# Substitutions in a nanobody against a DUF1905 protein

The target is a DUF1905 domain-containing protein from the Telluria group of bacteria. Its binding site combines aromatic side chains, mostly on strands, with nearby polar and charged residues.

Target sequence: MPKAAITPITIGPFEFSAPLWCYTAEKASWYFVSLPVDTADDIRACTDGARRGWGSIPVSATIGSSVWSTSLFPHKESSTYLLPIKAEIRKKQALEIDKIAQVVLSIKIA

Starting nanobody sequence: EVQLVESGGGLVQAGGSLRLSCVASGIDSSLLAMAWYRQPPGNERDWVATILLDEIYYADSVKGRFTVSRDNAKNTLYLQMNSLEPEDTATYYCWDEGADIWGQGTLVTVSS

In silico complex, binder last:
């Protein structure tokens, strides 16, 4: 049976390694990994015409034993996507600032 | 648990202004990638604006008229809407994209 258009389309996996980093403004802190530019380019090519709103991309992310749903956020300053890493995942996987995280992404296309 | 509550909607004449507020509670990544969407009567939700860190993005239809700001101490996202037009009539929703949580919406009606 050919791949039907009604099947939810997931593209990937896309694997990469990147250091965890933190952005702090006023008393708020947010934690990310930045996608390598070539991974971001591959993802942009696969999602051309499917991006919504301001350009974010829904993903399923995996680090170690943790799998969760989130979005890739376009970030003009770095010319790539940011993957937010919520506190639950950072604690469970013992992620530390400036340490490399191994990430697997699956892109969710409607 | 994360909740978003919008307020500030109402009836306003064309050319007028309104300021909408979105108050967030229980958010771990407070005000990260926060957005305003709107749903005109009988239509799908349309993206209005998004703030990510110190970057702000606007839909072409509202650029120059709408301004997003936030107050991290109050966990509040604002939408200042100026030079309102009848086509701005919609229910306005706040969205925390990182948490995938929507508010319940606040109705804005712009009369001609």
């Amino acid at each position: 049976m050919p791949k039907a258009a009604i099947t939810p389309i997931t593209i990937g996996p896309f694997e990469f390694s990147a250091p965890l980093w933190c952005y702090t403004a006023e008393k708020a802190s947010w934690y990310f990994v930045s996608l390598p530019v070539d991974t971001a380019d591959d993802i942009r090519a696969c999602t051309d015409g499917a991006r919504r709103g301001w350009g974010s991309i829904p993903v399923s992310a995996t680090i170690g034993s943790s799998v969760w749903s989130t979005s890739l956020f376009p970030h003009k300053e770095s010319s790539t996507y940011l993957l937010p890493i919520k506190a639950e995942i950072r604690k469970k996987q013992a992620l530390e600032i400036d340490k490399i995280a191994q990430v697997v992404l699956s892109i969710k296309i409607a | 648990e994360v909740q978003l509550v919008e307020s500030g909607g109402g009836l306003v004449q064309a050319g007028g202004s309104l300021r909408l507020s979105c108050v967030a509670s229980g958010i771990d990544s407070s005000l990260l990638a926060m957005a305003w969407y709107r749903q005109p009567p009988g239509n799908e939700r349309d993206w209005v604006a998004t703030i990510l860190l110190d970057e702000i993005y606007y839909a072409d239809s509202v650029k120059g008229r709408f301004t997003v700001s936030r107050d991290n101490a109050k966990n509040t996202l604002y939408l200042q809407m100026n030079s309102l037009e009848p086509e701005d009539t919609a229910t306005y929703y706040c969205w925390d994209e990182g948490a995938d949580i929507w508010g319940q919406g606040t109705l804005v009606t712009v009369s001609s």

Numbering is sequential along each chain, not by antibody convention. All structures and binding outcomes here are predicted from modeled interfaces, not measured. Each trial alters the running best, initially the starting nanobody.

## Ser30Gly + Asp54Ser + Asp100Lys

With these substitutions, predicted binding gets worse. Binder position 30, in CDR1, loses its backbone hydrogen bond to target Trp30, and binder Leu32 leaves target Phe32 and Phe73. These losses may outweigh removing the CDR2 charge beside target Glu77. Binder Lys100 only grazes target Ser71.

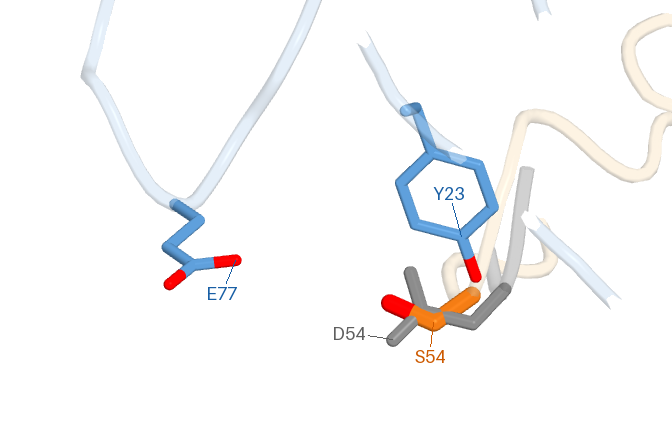
Asp54Ser near target Tyr23 and Glu77, with the old side chain gray, the new one orange and target residues blue. Each close-up shows one of several predicted models, with close polar atoms joined by dashes; the description keeps to bonds found in a majority of the models.

## Ser29Thr + Tyr57Leu + Glu97Arg

This variant is predicted to bind far less tightly than the running best, and no reliable pose emerges. It removes binder Tyr57's packing on target Trp54 and Lys76, and reverses the charge of CDR3's Glu97, which hydrogen-bonds to target Trp54, Ser56 and Ser71. Either change could be responsible.

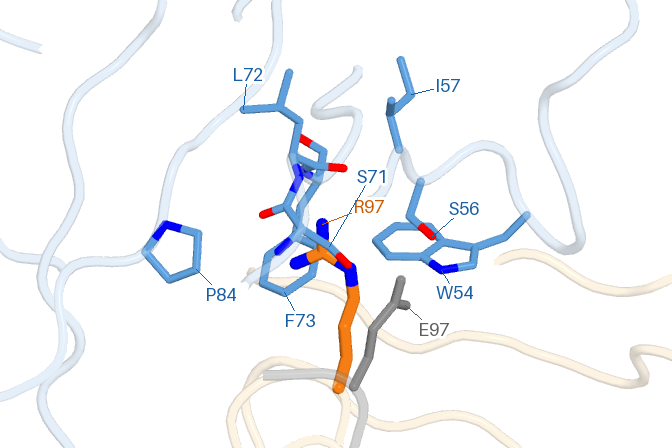
Glu97Arg, laid onto the earlier pose, near target Trp54, Ser56 and Ser71.

## Ser29Glu + Leu52Phe

The sequence containing this pair is predicted to bind more tightly and becomes the running best. In CDR2, Phe52 keeps leucine's contacts with target Trp54 and Phe73 and adds Phe32, His75 and Leu82, suggesting that the ring fills this largely nonpolar patch better. Binder position 29, previously idle, gains a salt bridge to target Arg90 and hydrogen bonds to Trp30 and Ala87. Both substitutions may contribute.

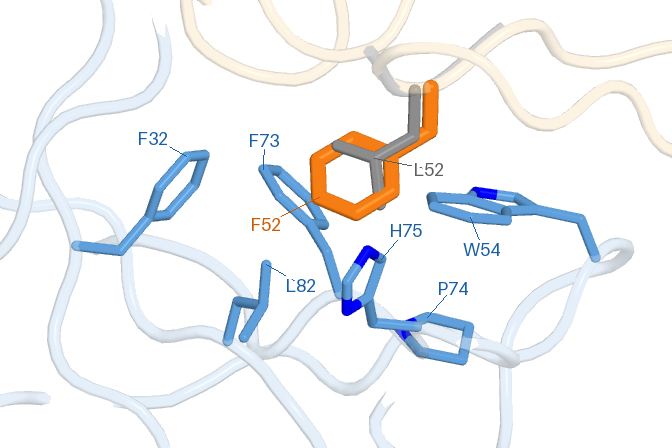
Leu52Phe among target Phe32, Trp54, Phe73, His75 and Leu82.

## Glu29Lys + Leu32Val + Ala33Gly

Predicted binding deteriorates with these CDR1 substitutions. Binder Lys29 loses glutamate's contacts, including the salt bridge to target Arg90. Binder Val32 keeps leucine's partners, but Gly33, lacking a methyl group, gives up target Trp54 and scarcely reaches Phe73.

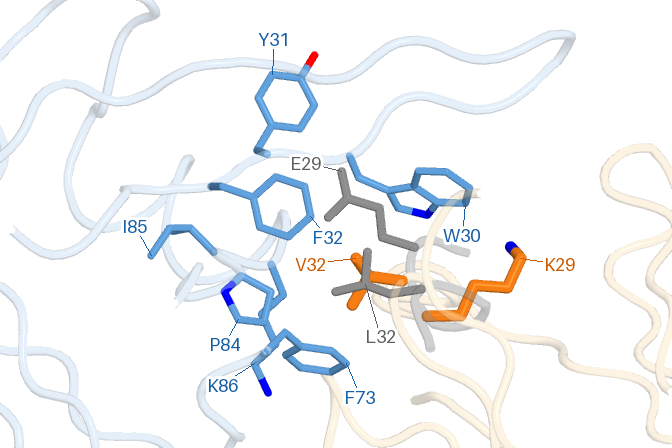
Leu32Val and Glu29Lys near target Trp30, Phe32, Phe73 and Pro84.

## Glu29Ser + Leu32Phe + Tyr57Thr

Here, modeled binding gets worse. Binder Phe32 meets the same target residues as leucine: Trp30, Phe32, Phe73 and Pro84. The shorter binder side chains at 29 and 57 lose steady contact, which is the likelier cost.

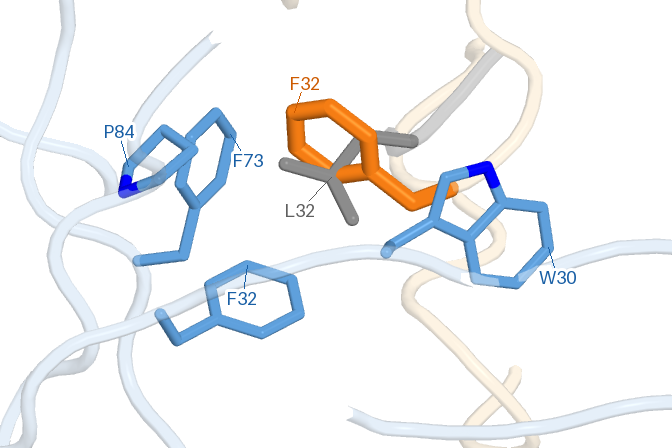
Leu32Phe against target Trp30, Phe32, Phe73 and Pro84.

## Gly98Leu

Taken alone, Gly98Leu is predicted to tighten binding, and it is carried forward. This CDR3 glycine makes no steady contact, whereas leucine rests on target Pro84. Burying more nonpolar surface probably explains the gain.

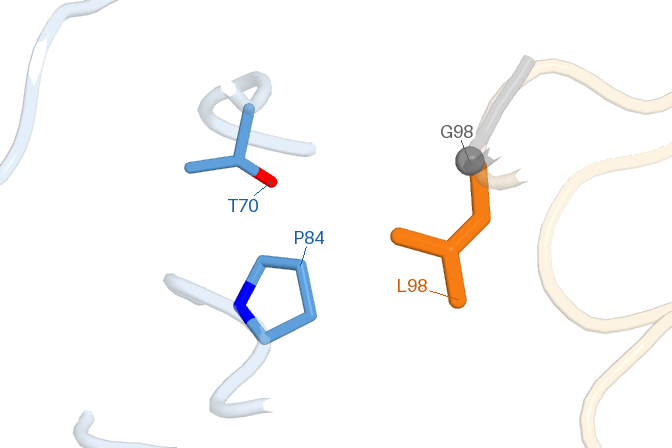
Gly98Leu near target Thr70 and Pro84.

## Glu97Asp + Ala99Arg + Asp100Lys

The sequence with these CDR3 substitutions is expected to bind more tightly and becomes the running best. Binder Asp97 keeps the hydrogen bonds to target Trp54 and Ser56, while the previously idle position 100 takes over bonding to Ser71. Binder Arg99 merely brushes target Trp30, against which binder Glu29 and Leu98 now pack. No single substitution can be credited.

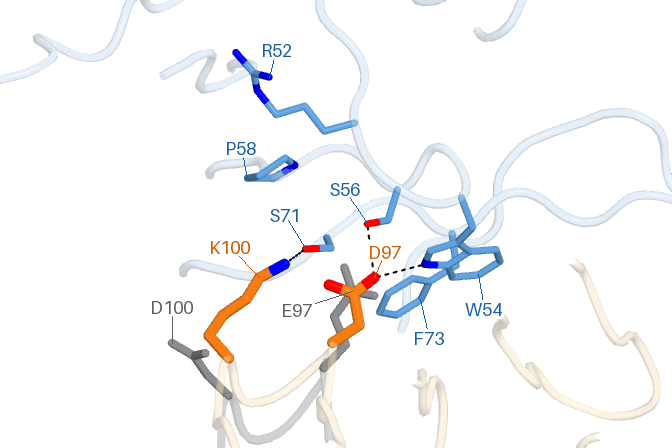
Glu97Asp and Asp100Lys near target Trp54, Ser56, Ser71 and Phe73.

## Leu53Val + Tyr57Met

Predicted binding deteriorates sharply with this CDR2 pair. Binder Val53 keeps target Tyr23 and Phe32 and adds Trp30. Binder Met57 still touches target Trp54, but loses tyrosine's packing on Lys76 and its hydrogen bonds to the Pro74 and Lys76 backbone. The missing phenolic side chain is the likelier cause.

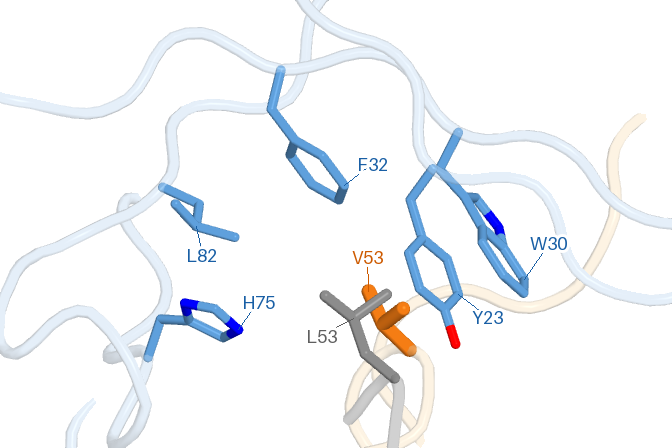
Leu53Val near target Tyr23, Trp30 and Phe32.

## Asp97Trp + Leu98Lys + Arg99Leu

For this trio, predicted binding stays about where it was, and the running best stands. Binder Trp97 replaces hydrogen bonds to target Trp54 and Ser56 with packing. Binder Lys98 leaves target Phe73 but bonds to the backbone of target Ser29, while binder Leu99 makes no steady contact. The pose shifts, apparently trading one set of contacts for a comparable one.

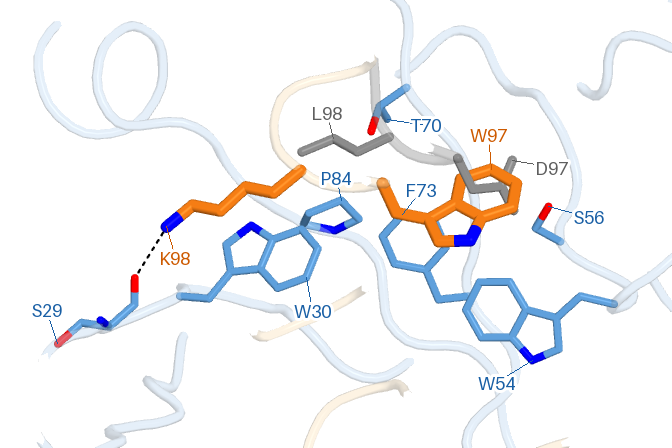
Asp97Trp and Leu98Lys near target Ser29, Trp30, Trp54 and Phe73.

## Ser30Glu + Glu55Ala + Leu98Phe

This variant is predicted to bind less tightly than the running best. Binder Glu30 gains hydrogen bonds to the target backbone at Glu26 and Lys27, but brings its charge near Glu26. Binder Ala55 forfeits packing on target His75 and backbone bonds to Lys76 and Glu77. These costs may outweigh binder Phe98's added contact with target Pro84.

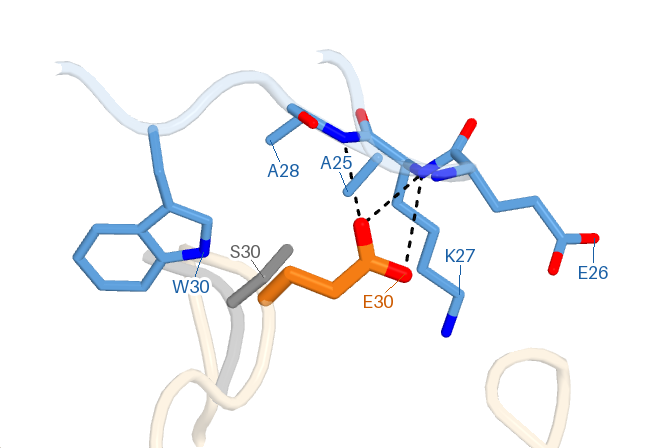
Ser30Glu beside target Ala25, Glu26, Lys27 and Ala28.

## Leu31Phe + Phe52Asn + Asp54Tyr

The sequence containing these substitutions is predicted to bind far more loosely, with no dependable pose. Binder Leu31 and Asp54 make little direct contact in the running best, so suspicion falls on placing a small, polar asparagine at 52, against the target's aromatic patch.

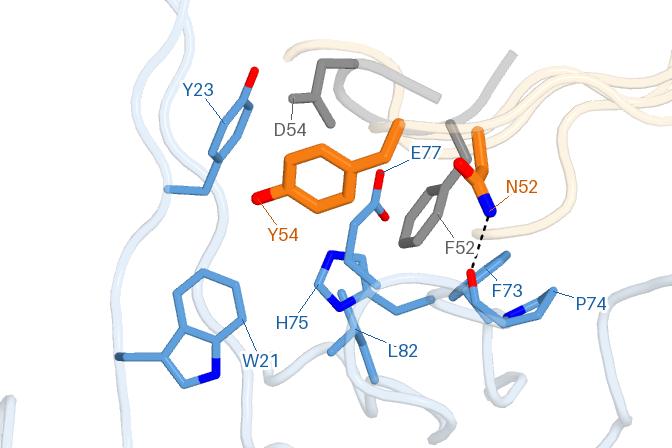
Phe52Asn and Asp54Tyr near target Tyr23, Phe73, His75 and Glu77.

## Glu55Ile + Tyr57Ala + Leu98Ile

Predicted binding falls steeply, and the pose is again uncertain. Neither isoleucine nor alanine can supply the side-chain hydrogen bonds that binder positions 55 and 57 offer the target backbone at Pro74, Lys76 and Glu77. The effect of binder Ile98 cannot be separated.

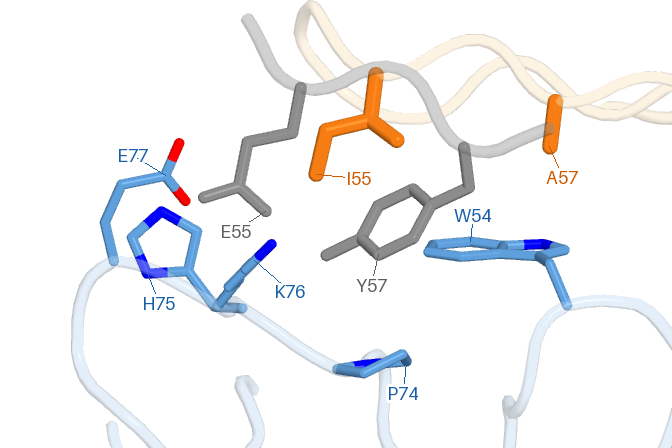
Glu55Ile and Tyr57Ala near target Trp54, Pro74, Lys76 and Glu77.

## Leu98Met

With Leu98Met, modeled binding gets worse. Methionine keeps target Phe73 but loses Trp30, as does binder Glu29. Leucine's branched shape may suit this surface better than a flexible, unbranched chain.

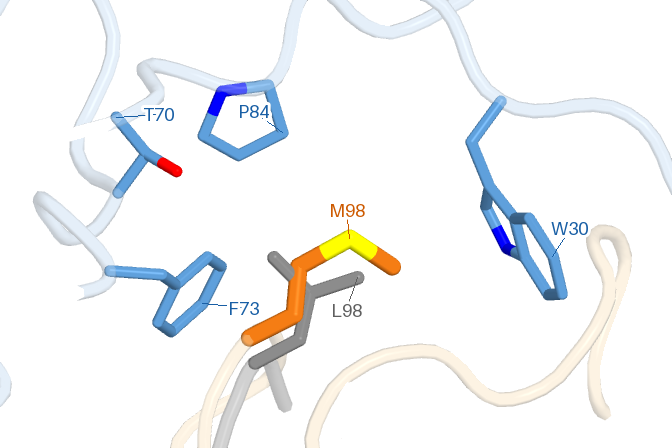
Leu98Met near target Trp30, Phe73 and Pro84.

## Ser30Ala + Tyr57Asp + Leu98Lys

This variant is expected to bind much less tightly than the running best. Binder Asp57 forms a salt bridge with target Lys76 but loses Trp54 and tyrosine's backbone bonds. Binder Lys98 has no steady partner, and Ala30 barely reaches target Ala28. The new charge pair apparently cannot repay these losses.

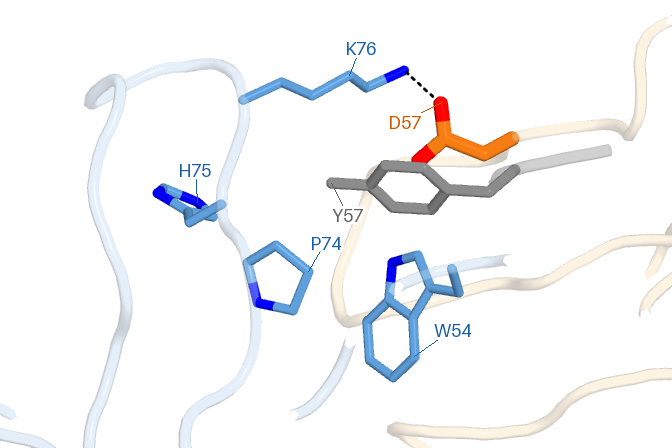
Tyr57Asp near target Trp54, Pro74 and Lys76.

## Phe52Tyr + Ile56Gln + Leu98Met

The sequence with this trio is expected to bind more loosely. Binder Tyr52 bonds to the backbone of target Pro74 but leaves Phe32, His75 and Leu82, perhaps because its hydroxyl repositions the ring. Binder position 56 loses only a glancing contact. Leu98Met is unfavorable alone, so tyrosine's share is unclear.

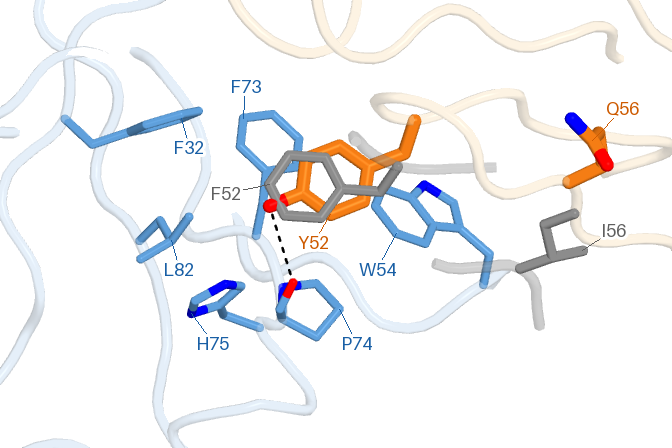
Phe52Tyr and Ile56Gln near target Phe32, Trp54, Phe73 and Pro74.

## Asp97Gly

Predicted binding deteriorates sharply with Asp97Gly. Glycine loses the hydrogen bonds to target Trp54 and Ser56 and most contact with Phe73, while binder Lys100 releases target Ser71. The side chain at 97 appears to anchor CDR3, and glycine, unlike tryptophan, offers no packing in exchange.

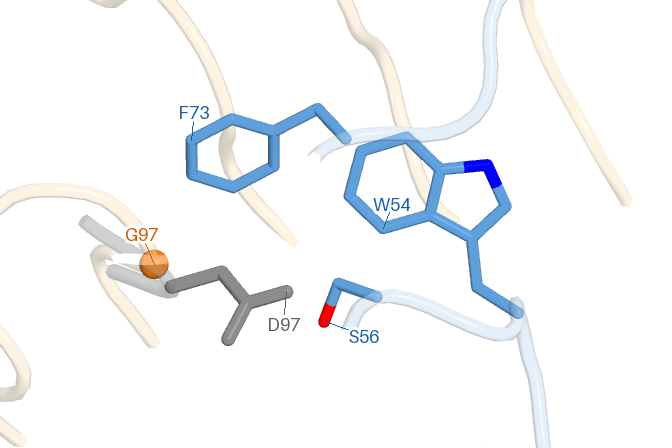
Asp97Gly near target Trp54, Ser56 and Phe73.

## Ser29Glu + Leu52Phe + Glu97Asp + Gly98Leu + Ala99Arg + Asp100Lys

The overall best design carries these substitutions and is predicted to bind far better than the starting nanobody, with a confidently modeled interface.

Final sequence: EVQLVESGGGLVQAGGSLRLSCVASGIDESLLAMAWYRQPPGNERDWVATIFLDEIYYADSVKGRFTVSRDNAKNTLYLQMNSLEPEDTATYYCWDDLRKIWGQGTLVTVSS

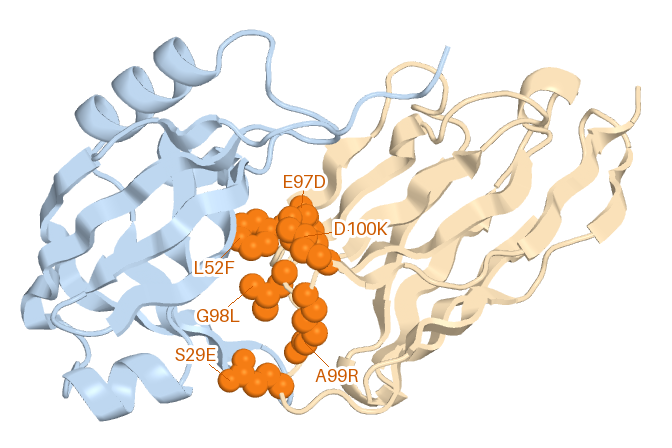
The final complex, with the target pale blue, the binder pale orange and side chains differing from the start as orange spheres.

The predictions favor a binder that covers the target's Trp30, Phe32, Trp54 and Phe73 with nonpolar side chains: phenylalanine at binder position 52 and leucine at 98, supported by Leu32 and Ala33. Around this core they favor well-placed hydrogen bonds, from binder Asp97 to target Trp54 and Ser56, from binder Lys100 to target Ser71, and from binder Glu55 and Tyr57 to the target backbone around Lys76. Binder Glu29 belongs to the favored set, though its early salt bridge does not persist.

The predictions argue against glycine at binder position 97 and methionine at 98, each tested alone. Less directly, they discourage polar replacements at 52, stripping the carboxylate from 55 and replacing Tyr57, since every variant with such a change fares worse.